Mutating a nanobody against a DUF1508 domain-containing protein

The target, a DUF1508 domain-containing protein from Clostridiaceae, had the sequence MAFFQVKLNPSGRFYFVFCHQEDFSMVSRSYADRAQLEESIVQLRKFSDLYEIIDRHPPAFYPCFLIHKECSGQVFFQAYGLKGDLIMTSMPFHTLAECQKAIAALKQRAKDSKVQDLT

The starting nanobody had the sequence EVQLVESGGGLVQPGGSLRLSCAASDYEFIIYRMGWYRQAPGKGREFVAAIYFFGTTHYADSVKGRFTISRDNSKNTVYLQMNSLRAEDTAVYYCAAEVVGPTPKEYWGQGTQVTVSS

The two are predicted to dock like this:
């Protein structure tokens, strides 16, 4: 089961999270209005399966999933949309393999994921 | 601009308990990670504990089993429950927050004093 949830933060800005098999691991940037958030979800639903996975900084092109390695050895990713804007960031994973698996799950599942409005 | 306000510091006897709070108060952002650092007089700032947006926690070895970090995302607030306090826990405790963004940005509170003394 995979879905997006749209929420309000304490200051009234919009954000979304992505859930896959009861695990929440990805959170969006905040948005001043709902239309911008919905555009980002549409990009993920329609195009993220075609995004390149890049581990060099800065990315050579957009859109992409950008992998980050922390000094601790933990790994996380960010999704950047068609205009080079940040869409979402993942929580850290213990290994690169776990991070890549999370990207693959998003690429596989986003197109069929429902959007739950919790605002 | 993120502003972090710590509270709950004070004077406590060894073996006692104290609960620190840190609230983020002006916010166009999603707080990816919140945590606590501490600095004793004449020493460098050291990591204490952190909690990520979805609840994963990390602790310094010196506080594991005694301190518990928790987070209420609906209030943009992080808490540090400190039990079995020792003299070596005496320090200024600083709240830190990292926001979701293309470049990591960390924001720091002003600090709250914790003193463990008889």
């Amino acid at each position: 089961m995979a879905f997006f949830q749209v929420k309000l933060n304490p200051s009234g800005r919009f954000y979304f999270v992505f859930c896959h098999q009861e695990d929440f691991s990805m959170v969006s940037r905040s948005y001043a209005d709902r239309a911008q958030l919905e555009e980002s979800i549409v990009q993920l639903r329609k195009f993220s399966d075609l995004y390149e996975i890049i581990d060099r900084h800065p990315p050579a092109f957009y859109p992409c999933f950008l992998i980050h390695k922390e000094c601790s050895g933990q790994v996380f990713f960010q999704a950047y949309g068609l205009k080079g804007d940040l869409i979402m960031t993942s929580m850290p994973f213990h290994t690169l393999a776990e991070c890549q698996k999370a990207i693959a799950a998003l690429k596989q599942r986003a197109k069929d994921s429902k959007v739950q409005d919790l605002t | 601009e993120v502003q972090l306000v710590e509270s709950g510091g004070g004077l406590v006897q060894p073996g006692g308990s104290l609960r620190l709070s840190c609230a983020a108060s002006d916010y166009e952002f999603i707080i990816y990670r919140m945590g606590w650092y501490r600095q004793a007089p004449g020493k460098g700032r050291e990591f204490v504990a952190a909690i990520y947006f979805f609840g994963t926690t990390h602790y310094a070895d010196s506080v594991k089993g005694r301190f518990t970090i928790s987070r209420d995302n609906s209030k943009n607030t992080v808490y540090l429950q400190m039990n079995s306090l020792r003299a070596e826990d005496t320090a200024v405790y600083y709240c830190a927050a990292e926001v979701v963004g293309p470049t990591p940005k960390e924001y720091w509170g002003q600090g709250t004093q914790v003193t463990v003394s008889s």

The site spanned target strands bearing R13, Y15, V27, F76 and T89, and loops bearing R29, S30, L86, M91 and P92. The nanobody's CDR1 lay along R13, Y15 and T89, CDR2 covered V27, M91 and P92, and CDR3 reached R29 and T89. Numbering is sequential along each chain. All structures and binding effects described here were computed, and none was measured.

The first mutant, F29Y+Y52R+F53Q, was predicted to diminish binding sharply and could not be placed reliably. Nanobody Y52 had rested on target M91 and P92, and F53 on target Y15, V27 and M91. Charged or polar replacements probably suited this largely nonpolar surface poorly, although no change was tested alone.

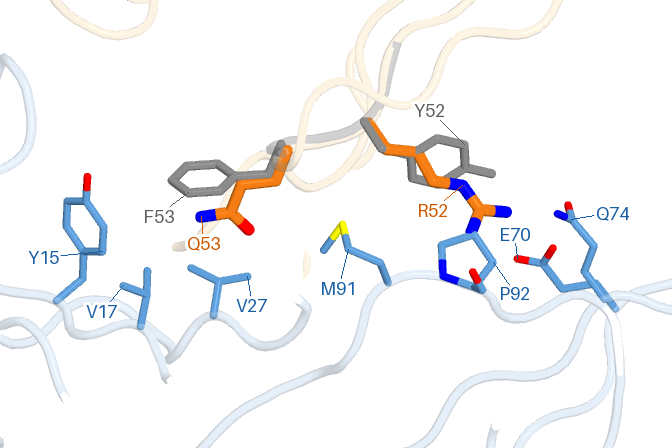
F53Q and Y52R overlaid on the earlier pose near target Y15, V27, M91 and P92, with old side chains gray, new ones orange and target residues blue. Here and below, any dashes link polar atoms that lie close in one sampled model; the text goes by what most predictions agree on, which may be fewer bonds.

V100L+P104M, in CDR3, left predicted binding about the same. The longer leucine added target L86 to valine's contacts with R29 and T89, and M104 reached target F76. Losses elsewhere, including a backbone hydrogen bond from nanobody G101 to target Q78, may have offset these gains.

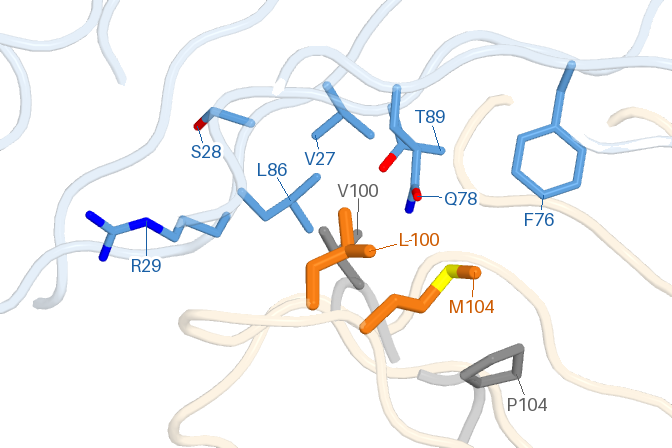
V100L and P104M beside target R29, F76, L86 and T89.

Y32W+T56N+V100L had a positive predicted effect and became the working design. The larger ring of W32 exchanged target M91 for F76 while keeping the contact with T89 and the hydrogen bond to the S90 backbone. N56 met target P92, L100 again reached L86, and nanobody R33 formed a salt bridge with target E70. Fuller packing plausibly helped, but no single change could be credited.

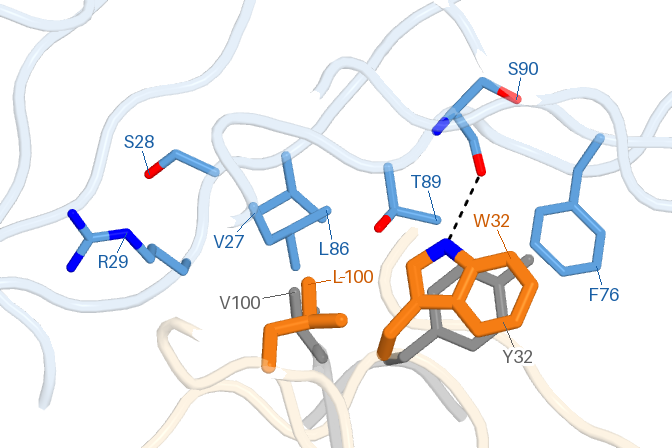
V100L and Y32W among target R29, F76, L86, T89 and S90.

The predicted effect of W32Y+H58Y+P102V was neutral. Tyrosine at 32 reproduced tryptophan's contacts, suggesting that either ring could serve here. Y58 kept histidine's hydrogen bond to target Q74 but lost S72, and V102 preserved proline's backbone pairing with target L86.

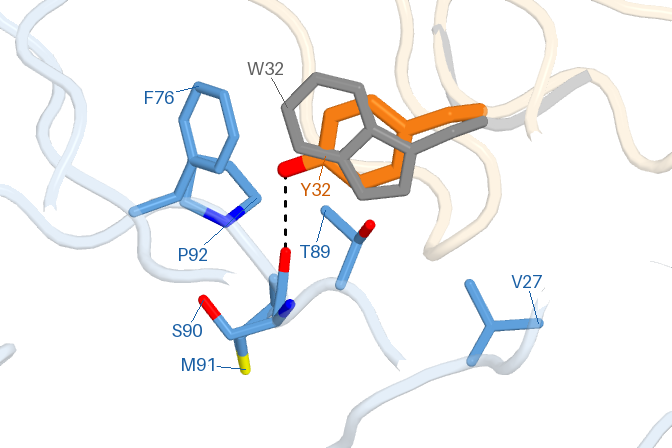
W32Y beside target F76, T89 and S90.

Y52R+F54Y was far less likely to bind, by the model, and yielded no dependable pose. Nanobody Y52 had hydrogen-bonded to target Q74 and covered P92, while F54 had lain against target S25, M26, V27 and M91. Arginine at 52 was suspect, having featured in both sharp declines, but burying a new hydroxyl at 54 could also have been costly.

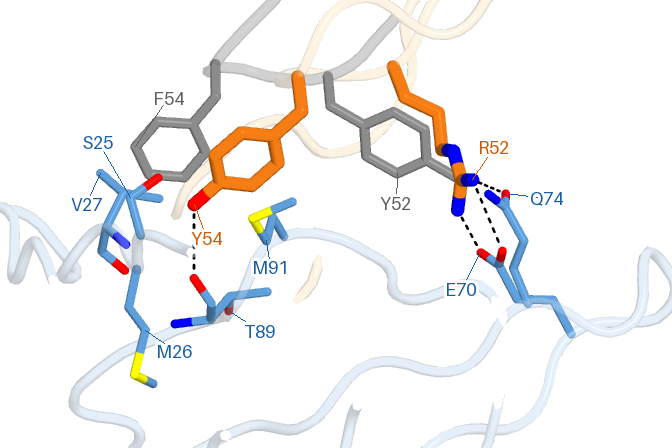
F54Y and Y52R near target M26, V27, Q74 and M91.

The single change F29D was predicted to boost binding and was carried forward. Phenylalanine had only grazed target N9, R13 and S30, whereas aspartate formed a salt bridge with R13 and a hydrogen bond with S30. A small acidic group evidently suited this polar, positively charged corner better than a hydrophobic ring.

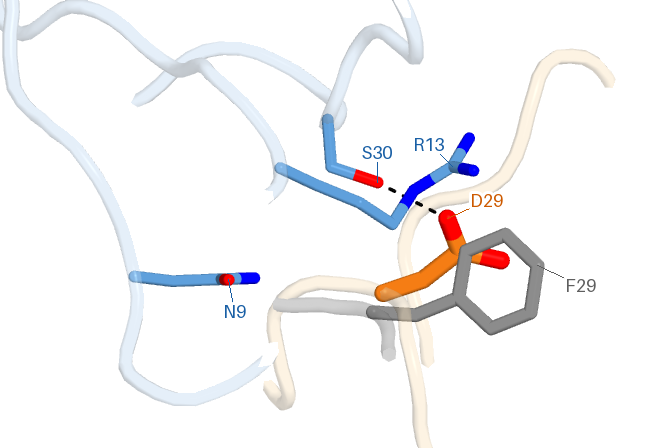
F29D beside target N9, R13 and S30.

For D29H+W32T, the predicted effect was negative. Histidine held neither of aspartate's interactions. Threonine touched only target M91, apparently too short to reach F76, T89 and the S90 backbone. Either loss could have accounted for the decline.

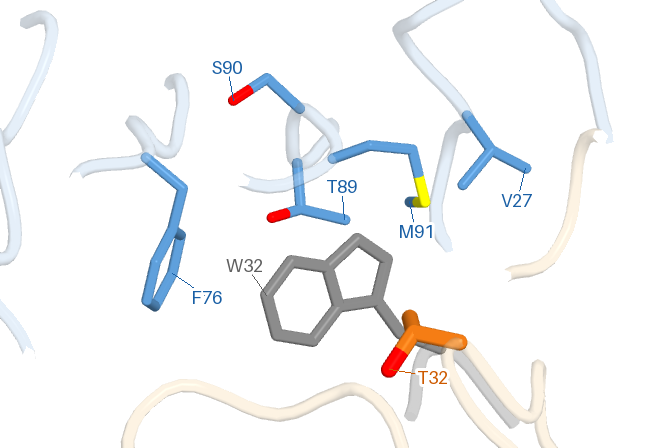
W32T near target F76, T89, S90 and M91.

R33G+P102Y was also less likely to bind, by the model. Glycine removed the salt bridge to target E70 and may have loosened CDR1. Y102 traded target R29 for D85 and kept the backbone bond to L86, which made R33G the likelier cause, though this was not isolated.

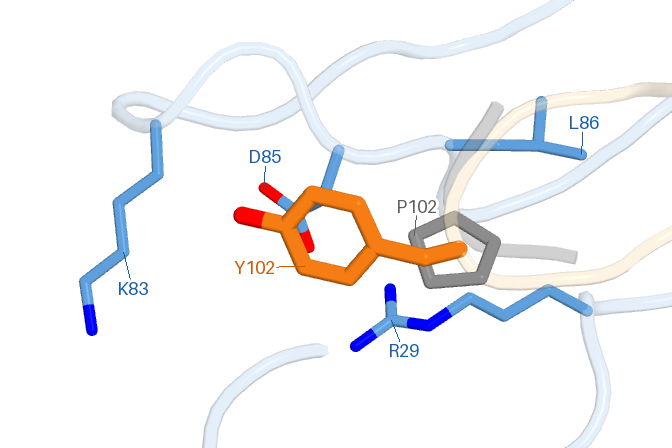
P102Y near target R29, K83, D85 and L86.

E28D+L100F was predicted to diminish binding greatly. The shorter D28 lost glutamate's salt bridge to target R13, and nanobody D29 lost its own. F100 exchanged target R29 and L86 for F76, and the neighbouring backbone bond to L86 disappeared, suggesting that the rigid ring displaced CDR3.

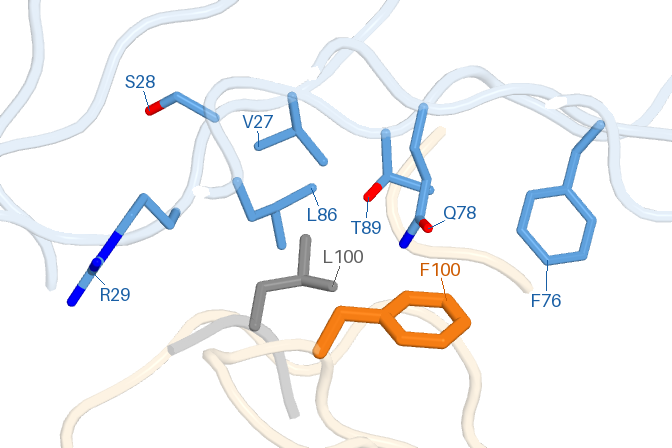
L100F among target R29, F76, L86 and T89.

D29F+W32T+G101Y had a strongly negative predicted effect, and the nanobody adopted a different pose. F29 made no lasting contact, and T32 lay against target V27, away from tryptophan's partners. Y101 touched target S28, R29 and L86, where glycine had made little contact, but this apparently could not replace the CDR1 anchors.

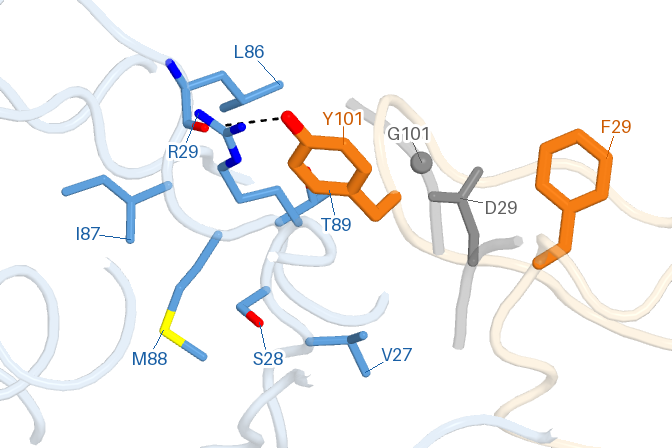
G101Y and D29F, with the old nanobody overlaid on the new pose, and target S28, R29 and L86 drawn.

With W32F+L100V, the nanobody was much less likely to bind, by the model. Phenylalanine, which has no side-chain hydrogen-bond donor, lost the bond to target S90 and the contact with F76. Valine withdrew from target L86 and T89, and nanobody D29 lost its salt bridge. Shrinking both side chains probably left the region around T89 underfilled.

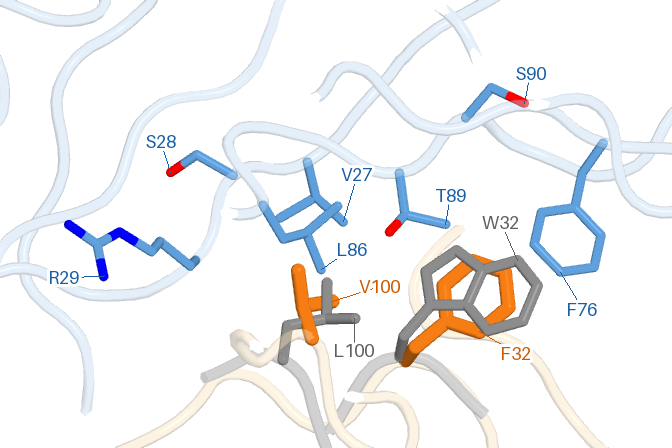
L100V and W32F near target R29, F76, L86, T89 and S90.

E28T+I30V+P102G made little predicted difference. T28 gave up the salt bridge to target R13 but kept backbone bonds to N9 and S11. V30 still covered target Y15 and added V27 and a backbone bond to S30, perhaps compensating for G102, which lost proline's pairing with target L86.

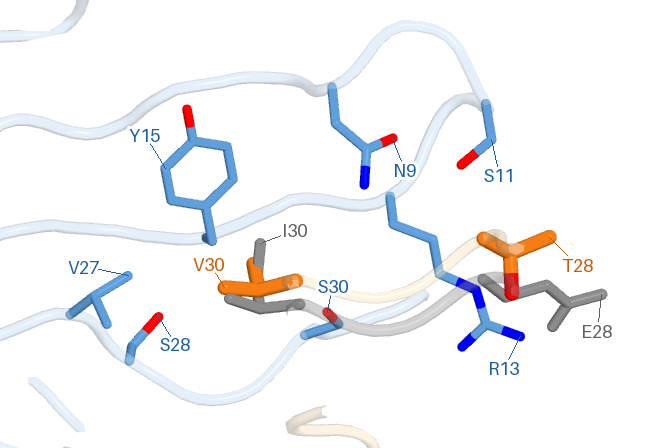
E28T and I30V near target N9, R13, Y15 and V27.

E28T alone was likewise predicted to leave binding essentially unchanged. Threonine retained a backbone bond to target N9 and still leaned on R13. Glutamate's salt bridge therefore seemed dispensable, at least with nanobody D29 alongside.

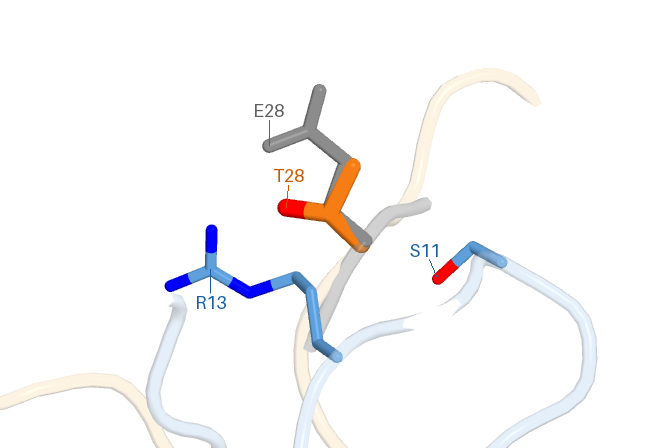
E28T beside target S11 and R13.

The predicted effect of E28T+I30F+L100Y was severely negative, and no credible pose emerged. Since E28T had been tolerated, the two rings were the probable cause. They may have crowded the spaces that isoleucine filled against target Y15 and leucine filled among target R29, L86 and T89.

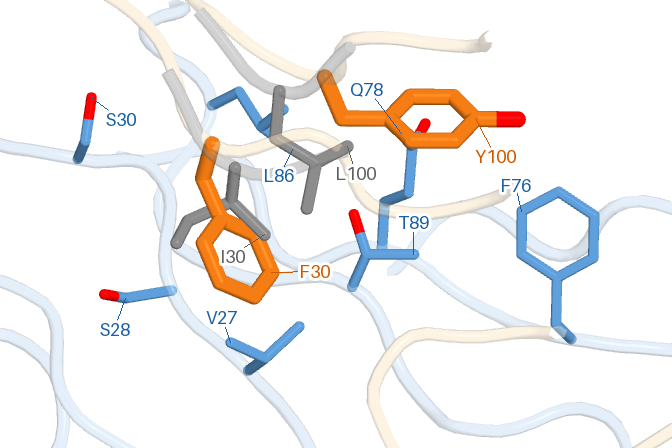
L100Y and I30F with target V27, S30, L86 and T89.

P102Y+P104M was predicted to boost binding and became the working design. Y102 left target R29 to lie along G84 and D85, hydrogen-bonding to the K83 backbone while keeping its pairing with L86. M104 only brushed the target, where proline had rested on Y80 and L86. Nanobody D29 lost its salt bridge, so the contacts explained the gain only partly.

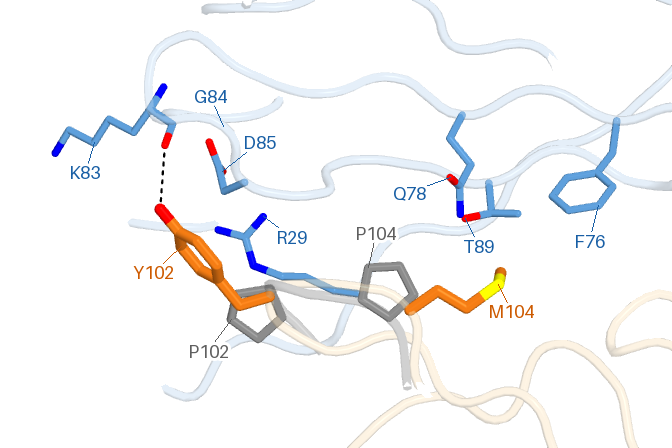
P102Y and P104M near target F76, K83, G84 and D85.

Y102T had a roughly neutral predicted effect and was not adopted. Threonine lost the contacts with target K83, G84 and D85 but kept the backbone pairing with L86. The tyrosine ring was thus unlikely to have been the main source of the preceding gain.

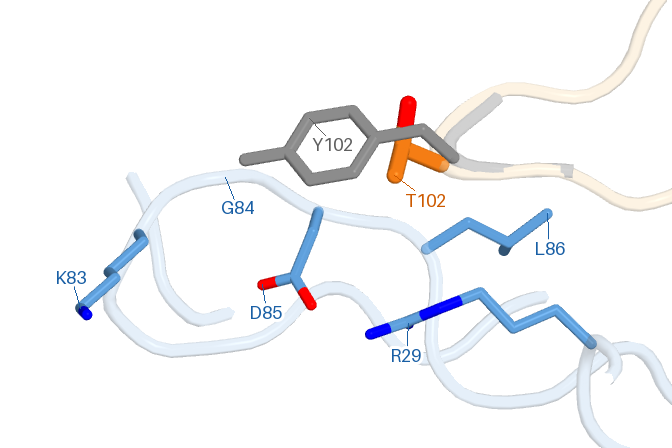
Y102T beside target K83, G84, D85 and L86.

The best design overall carried F29D+Y32W+T56N+V100L+P102Y+P104M. It had a confidently modelled interface and was far more likely to bind, by the model, than the starting nanobody. Its sequence was EVQLVESGGGLVQPGGSLRLSCAASDYEDIIWRMGWYRQAPGKGREFVAAIYFFGNTHYADSVKGRFTISRDNSKNTVYLQMNSLRAEDTAVYYCAAEVLGYTMKEYWGQGTQVTVSS

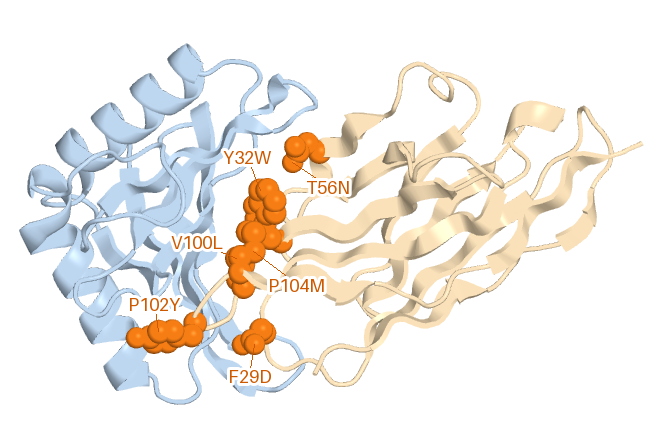
The final complex, with the target pale blue, the nanobody pale orange and side chains that differ from the start as orange spheres.

Taken together, the predictions favored a nonpolar centre with polar anchors around it. In CDR1, they favored aspartate at 29 beside target R13 and S30, isoleucine or valine at 30 against target Y15 and V27, and arginine at 33 opposite target E70. Position 32 suited tryptophan or tyrosine, rings able to cover target F76 and T89 while donating a hydrogen bond to S90. In CDR2, they favored retaining Y52, F53 and F54 over the target surface formed by Y15, V27, M91 and P92. In CDR3, leucine at 100 fitted among target R29, L86 and T89, whereas position 102 accepted varied side chains and usually paired with L86 through its backbone.

The predictions argued against arginine at 52, glutamine at 53, rings at 30 or 100, threonine or phenylalanine at 32, and removal of D29 or R33. Most of these warnings came from combined changes, so each remained an inference about the individual position.